The target is an ATP-dependent OLD family endonuclease from Helicobacter pylori.

Target sequence: MGQHVFHNPQKHRIIFVEGITDYCYLSAFKLYFNKHNPQFKDNPIPFTFLPISGLKKDSKHMKETIQKLCELDNHPIVLTDDDRKCDSDQNATSERFKKANKYLGNPITILQLSDCDKHFKQIEDCFSANDRNKYAKNKRMELAMAFKTRLLYGGKDAVEKQTKRNFLKLFKWIAWATNLIKN

Starting nanobody, numbered sequentially along the chain: QVQLVESGGGLVQAGGSLRLSCAASGRTLIILAMGWFRQAPGKEREIVGAIDDFDGSTYYADSVRGRVTISRDYAQNTVYLQMNSLKPEDTAVYYCAARVGFGSSAILLESAYDYWGQGTQVTVSS

Modelled complex:
Amino acid sequence: MGQHVFHNPQKHRIIFVEGITDYCYLSAFKLYFNKHNPQFKDNPIPFTFLPISGLKKDSKHMKETIQKLCELDNHPIVLTDDDRKCDSDQNATSERFKKANKYLGNPITILQLSDCDKHFKQIEDCFSANDRNKYAKNKRMELAMAFKTRLLYGGKDAVEKQTKRNFLKLFKWIAWATNLIKN
Amino acid sequence: QVQLVESGGGLVQAGGSLRLSCAASGRTLIILAMGWFRQAPGKEREIVGAIDDFDGSTYYADSVRGRVTISRDYAQNTVYLQMNSLKPEDTAVYYCAARVGFGSSAILLESAYDYWGQGTQVTVSS
């Protein structure tokens, strides 16, 4: 049912995410998988998502955000979109964030969605076409905020097989990528 | 990270059946697929079959197609290899393997697998 207060508290790595919509979708799927996927019954997903701000600002703000994260975590992990318009796009927010991190000596680990799957440039790409239209149309905030309830009350068929596979792939990839990072 | 322990091997007469088990422990969240391999004396290790942990799809080598079945029990963290109509040519050490890497290797290739069990001997007598 849950962890014992005194014996096996779950240790959760914090995965910082760029915005509220990413947080809404990812935290809902964490609850869904932990409750309904037998793989996680006795081994729940061991990380927690927290939204942050400052990733879509200029280089100075990006550096300040990195420094703040390092005050909260010994080696912060940030999950980012891939907003490049082409492979050489140096003005993309994701590329500027990587440069700010490099300038500071790489104090954080950046997990970019497209490293998991080349088709995942933003979180909404993890939905099937039908599910994206239903749950994430036009990146509307109100759809993201309502998603947890719709997912958890919608039963096994609330989302298509492809959507479940894509989000499960992302969670397994995050778990794999963070396995080598010391806390 | 992930530990794998095979069991269920032994001596069986040709035409018989045998079920192998592989118990997984440790960080099982990161497992993407489970595979069964075998190595006969004097031969290279070869794929028997695999199961995808995303949707349970199974894949089999042509040499065993129709005679083996792979299944998964997530509550027990165990993968099974049911073998029927056994032949002396099936005599081998059978290994369980787990894929955790996000490389491009195909699920039936040995290079797709990162963690290996110790193996269990299957001997099919004529």

Nothing here is measured in a laboratory: every structure is modelled, and every effect is judged by how a prediction scores the interface.

The first variant, with asparagine in place of Gly101 in the binder's CDR3, scores above the starting design and becomes the current lead. Neither residue holds a steady contact with the target, so the interface offers no direct explanation. Asparagine is less flexible than glycine and may help settle the loop.

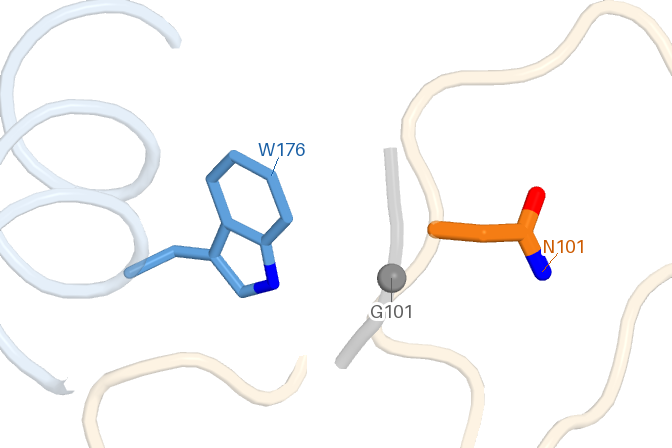
Asparagine in place of Gly101 near target Trp176, with the old side chain in gray, the new one in orange and target residues in blue. The close-ups each come from a single predicted structure, whose polar contacts are dashed; the description keeps to bonds found in a majority of the models.

Leucine in place of Ile30, in CDR1, is predicted to be deleterious and is not kept. Leucine retains the packing against target Ala175 and Trp176 and adds Asn179. However, the pose shifts and binder Leu29 loses its backbone hydrogen bond to target Lys172, which may outweigh the added contact.

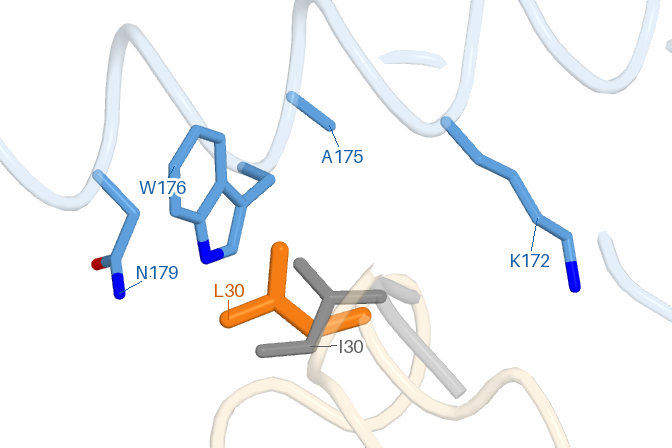
Leucine in place of Ile30, with target Lys172, Ala175, Trp176 and Asn179.

With aspartate in place of Leu32 in CDR1, and glutamine in place of Asp52 and histidine in place of Phe54 in CDR2, predicted affinity decreases sharply. The model cannot place this variant with confidence. In the current lead, Leu32 rests on target Lys172, Asp52 forms a salt bridge with Arg165, and Phe54 lies against Arg165, Leu168, Lys169 and Lys172. Removing both nonpolar surface and an ion pair plausibly undermines this patch, although the individual effects cannot be separated.

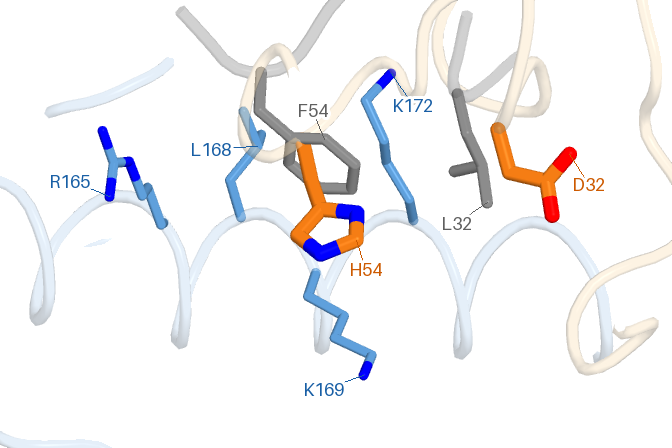
Histidine in place of Phe54 and aspartate in place of Leu32, with target Arg165, Leu168, Lys169 and Lys172.

A variant with arginine in place of Asp52 and leucine in place of Asp53 scores far below the current lead. The aspartates had supplied the salt bridge to target Arg165 and a backbone hydrogen bond to Gln39. The nanobody now docks differently, with Arg52 grazing target Ser114 and Asp115, and Leu53 against Trp176. Making CDR2 more positive probably suits the basic target helix poorly.

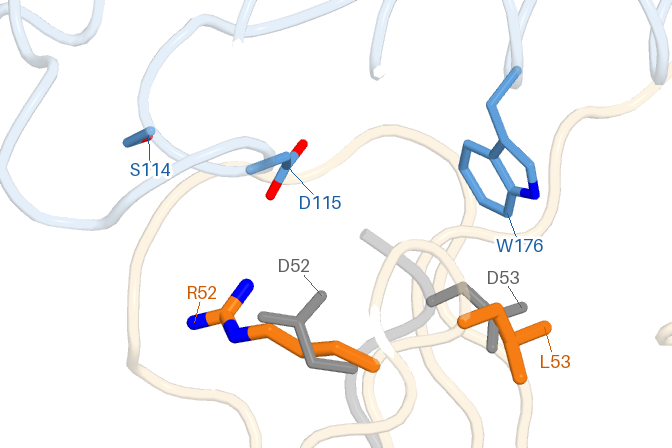
Arginine in place of Asp52 and leucine in place of Asp53, with target Ser114, Asp115 and Trp176, and the old binder superposed on the new pose.

Tyrosine in place of Arg27, leucine in place of Ile30 and arginine in place of Glu110 are together expected to enhance affinity, and all three enter the current lead. In CDR1, Tyr27 trades arginine's hydrogen bond to target Asn179 for broad packing against Gln10, Pro46, Ala175 and Asn179. Leu30 again reaches Asn179, while binder Leu29 leaves target Pro46 for Ile45, Phe47 and Lys172. Position 110, in CDR3, has no lasting contact in either form. Leu30 scored lower on its own, so the gain probably depends on its companions, with the tyrosine ring the most visible candidate.

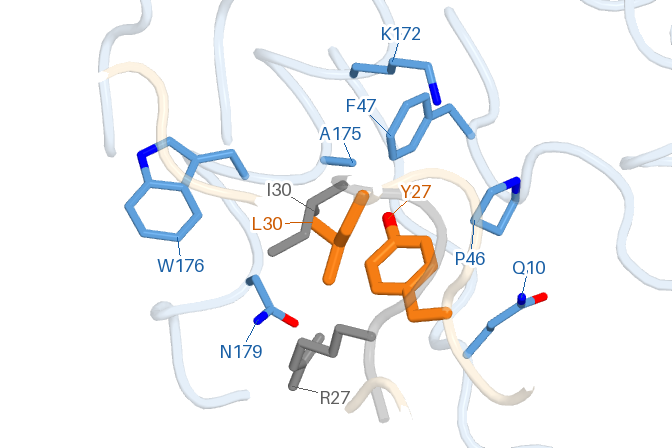
Tyrosine in place of Arg27 and leucine in place of Ile30, with target Gln10, Pro46, Phe47, Ala175, Trp176 and Asn179.

Combining glutamine in place of Tyr27, valine in place of Leu30 and glycine in place of Asp52 gives a variant that is far inferior by the score. No reliable pose emerges. Asp52 only brushes target Arg165 in the current lead, so the likelier cost is in CDR1, where smaller side chains would cover less of the surface around target Ala175 and Asn179.

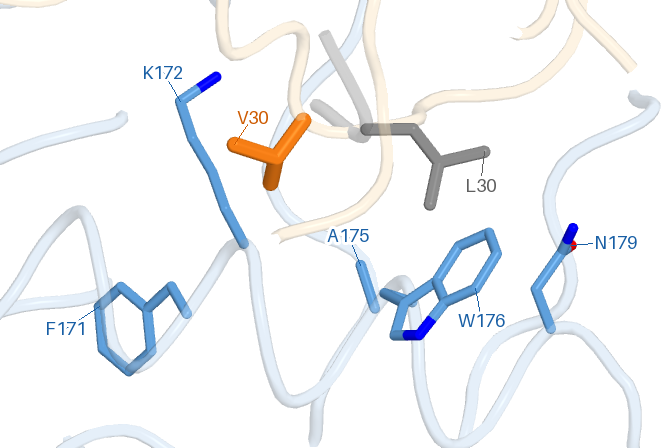
Valine in place of Leu30, with target Ala175, Trp176 and Asn179, and the variant superposed on the earlier design's pose.

Phenylalanine in place of Leu29 is predicted to be strongly deleterious. Leucine sits among target Phe40, Ile45, Phe47, Lys172 and Ala175. The ring keeps most of this packing and the backbone hydrogen bond to Lys172, but loses Phe47, and binder Tyr27 parts from target Gln10. These are modest changes for so large a penalty, but they suggest a hydrophobic pocket that fits a branched aliphatic side chain better than a rigid ring.

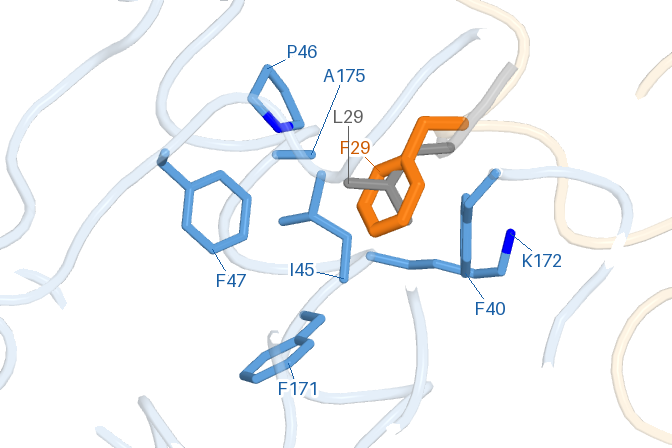
Phenylalanine in place of Leu29, with target Phe40, Ile45, Phe47, Lys172 and Ala175.

Predicted affinity also decreases markedly with tyrosine in place of Leu30. The ring contacts target Trp176 and Asn179 but no longer Ala175, while binder Tyr27 loses target Pro46 and binder Leu29 loses Ile45. The extra bulk appears to disturb the seating of CDR1, and a new salt bridge from binder Asp55 to target Lys161 does not compensate.

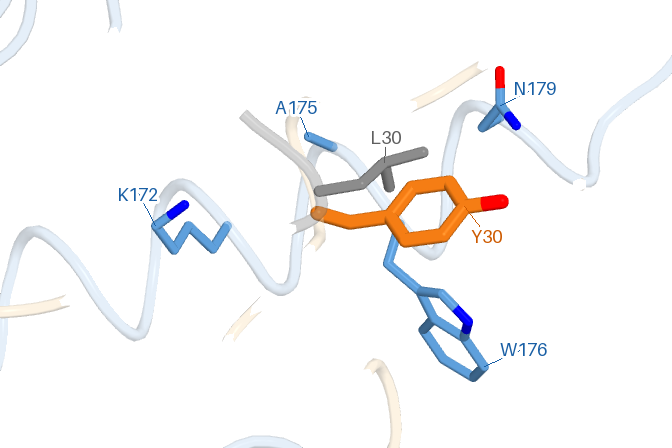
Tyrosine in place of Leu30, with target Lys172, Ala175, Trp176 and Asn179.

Serine in place of Thr28, in CDR1, is expected to reduce affinity greatly. Threonine only skims target Gln39, Asn43 and Lys172, and serine makes no persistent contact. Yet the pose shifts, and binder Tyr27 loses target Gln10 and Ala175. The extra side-chain carbon may therefore matter more for positioning the loop than for direct packing.

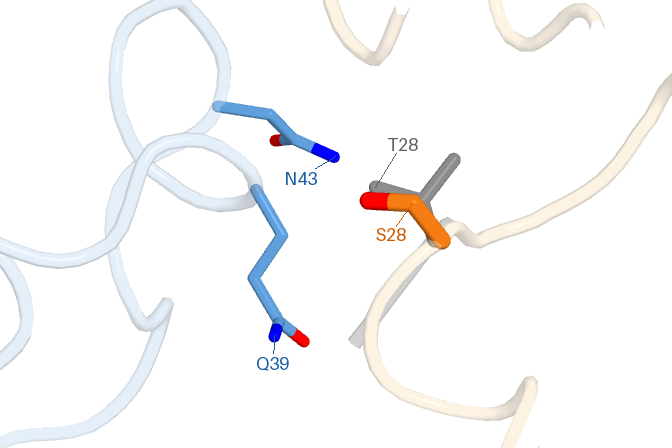
Serine in place of Thr28, with target Gln39 and Asn43.

The variant with tryptophan in place of Phe54 scores below the current lead. Tryptophan still packs against target Lys169 and Lys172 but gives up Arg165 and Leu168. The smaller phenyl ring seems better matched to the surface formed by the leucine and the aliphatic stems of these basic residues.

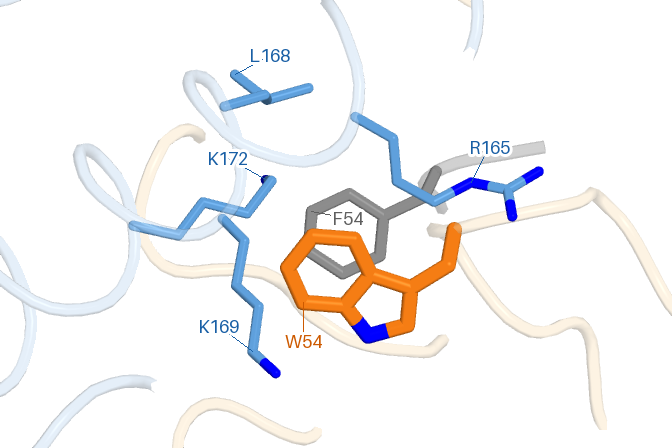
Tryptophan in place of Phe54, with target Arg165, Leu168, Lys169 and Lys172.

Arginine in place of Tyr27 and isoleucine in place of Leu30, both reversions, together with leucine in place of Asn101, are markedly inferior by the score. Arg27 hydrogen-bonds to target Asn179 and the Ala175 backbone, and Leu101 packs on Trp176, which asparagine scarcely reached. Against this, the tyrosine's contacts with target Gln10 and Pro46 vanish, Ile30 misses Asn179, and binder Leu29 withdraws from Ile45 and Phe47. The CDR1 packing seems to be worth more than the recovered hydrogen bonds, though Leu101 may share responsibility.

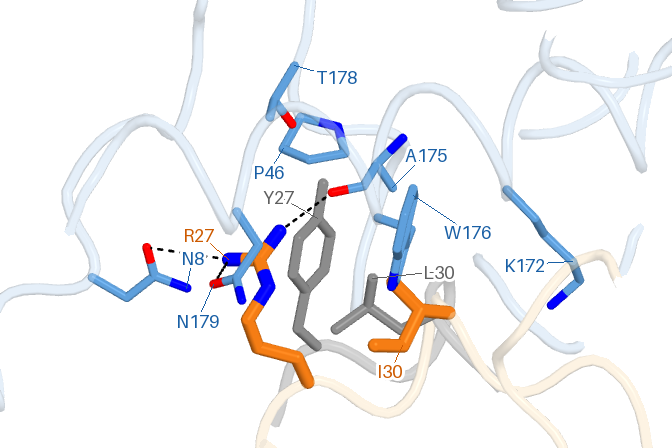
Arginine in place of Tyr27 and isoleucine in place of Leu30, with target Pro46, Ala175, Trp176 and Asn179.

With threonine in place of Tyr27 and leucine in place of Val100 in CDR3, predicted affinity decreases steeply. Neither new residue stays in touch with the target, whereas the tyrosine packed broadly and the valine grazed target Trp176. The pose moves, and binder Leu29 again loses target Ile45 and Phe47, consistent with Tyr27 helping to seat it.

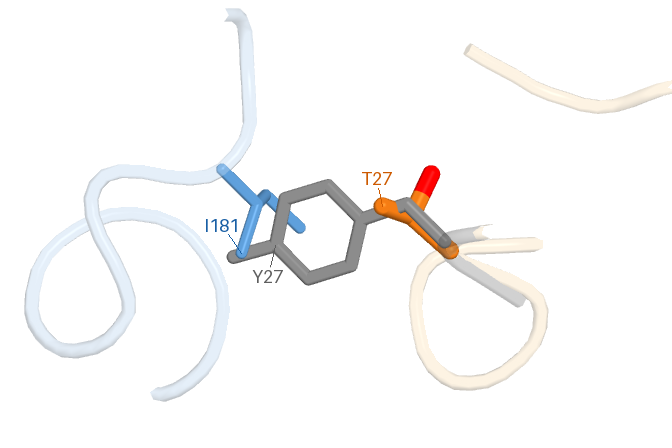
Threonine in place of Tyr27, with target Ile181, and the old binder superposed on the new pose.

A variant carrying methionine in place of Leu32, glycine in place of Phe54 and tyrosine in place of Phe102 scores far below the current lead. It adopts another pose, in which Met32 spreads from target Lys172 to Leu168 and Lys169, and Gly54 makes a backbone hydrogen bond to Asn37. In CDR3, Phe102 had packed against target Lys169, Lys172, Trp173 and Trp176, but Tyr102 meets Arg165 instead. Both phenylalanine anchors are lost at once, which probably explains the rearrangement.

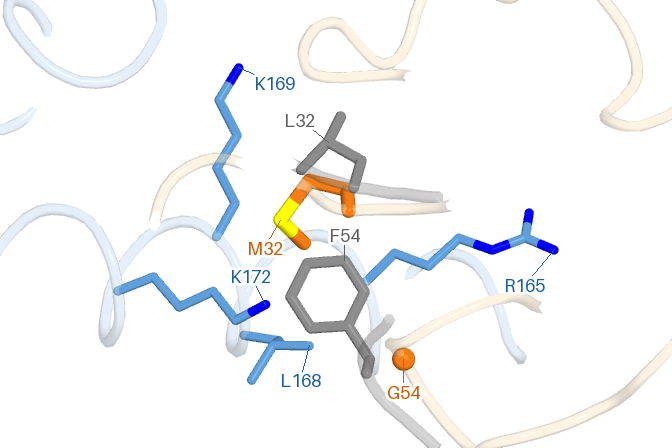
Glycine in place of Phe54 and methionine in place of Leu32, with target Arg165, Leu168, Lys169 and Lys172, and the old binder superposed on the new pose.

Leucine in place of Thr28, paired with aspartate in place of Ser57 in CDR2, is predicted to be beneficial, and both pass into the current lead. Like threonine, Leu28 only skims target Gln39, Asn43 and Lys172, and position 57 stays out of steady contact. The gains lie elsewhere: binder Leu29 reaches target Phe171, and binder Asp53 and Asp55 pack against Lys172 and Lys161, respectively. Better loop positioning or added negative charge near the basic helix could be responsible, but neither substitution is tested alone.

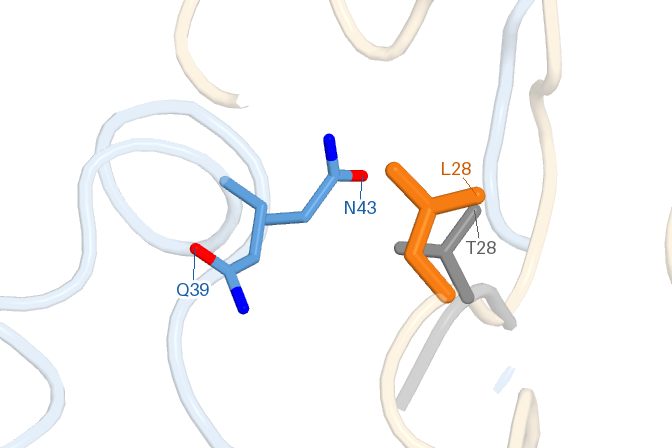
Leucine in place of Thr28, with target Gln39 and Asn43.

Leucine in place of Tyr27, tryptophan in place of Leu30 and glutamate in place of Asp53 are together expected to reduce affinity substantially. Of the tyrosine's contacts, Leu27 keeps only a light touch on target Pro46. Trp30 holds Asn179 but loses Ala175 and Trp176, and the longer Glu53 lacks the salt bridge that aspartate makes with target Lys172. Binder Asp52 regains its salt bridge to target Arg165, apparently too little to offset these losses.

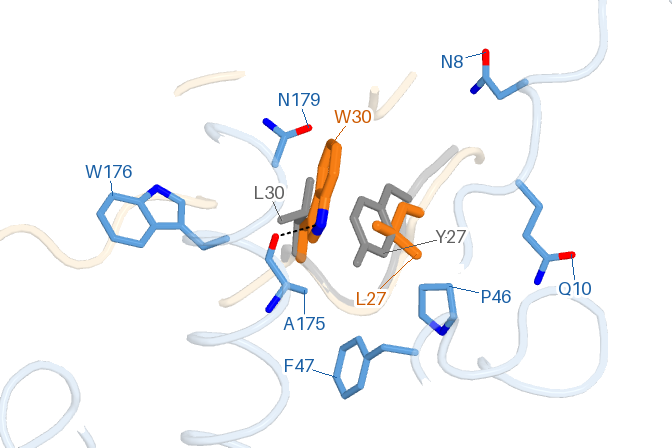
Leucine in place of Tyr27 and tryptophan in place of Leu30, with target Gln10, Pro46, Ala175, Trp176 and Asn179.

The best design overall carries Tyr27, Leu28, Leu30, Asp57, Asn101 and Arg110. It scores far above the starting nanobody, and its interface is predicted with confidence.

Final sequence: QVQLVESGGGLVQAGGSLRLSCAASGYLLLILAMGWFRQAPGKEREIVGAIDDFDGDTYYADSVRGRVTISRDYAQNTVYLQMNSLKPEDTAVYYCAARVNFGSSAILLRSAYDYWGQGTQVTVSS

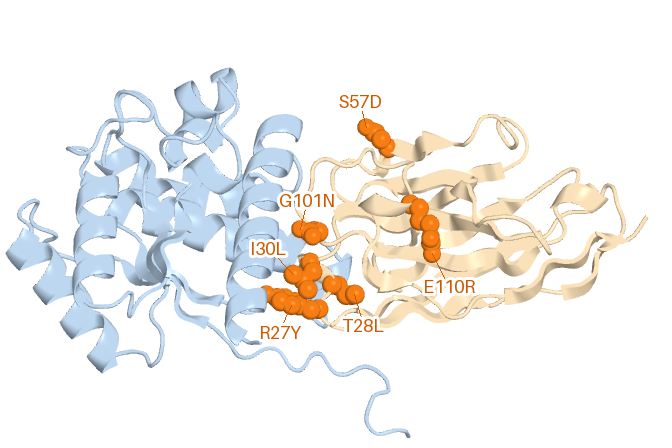
The final complex, with the target in pale blue, the binder in pale orange and the side chains that differ from the start as orange spheres.

For this target, the predictions favor a closely fitted, largely nonpolar CDR1. Binder position 29 suits leucine, set among target Phe40, Ile45, Phe47, Phe171 and Ala175, and the backbone at positions 29 and 31 hydrogen-bonds to target Lys172. Position 27 favors tyrosine, spanning target Gln10, Pro46, Ala175 and Asn179. Alongside it, position 30 suits leucine against Ala175, Trp176 and Asn179.

Along the target's basic helix, the predictions favor phenylalanine at binder positions 54 and 102, with Leu32 helping to cover target Lys172. Aspartates at binder positions 53 and 55 pair with target Lys172 and Arg165, respectively.

The changes to avoid, by these predictions, are aromatic rings at binder positions 29 and 30, serine at 28 and tryptophan at 54. Replacing Tyr27 or removing acidic residues from CDR2 also appears unfavorable, although that evidence comes from combined substitutions.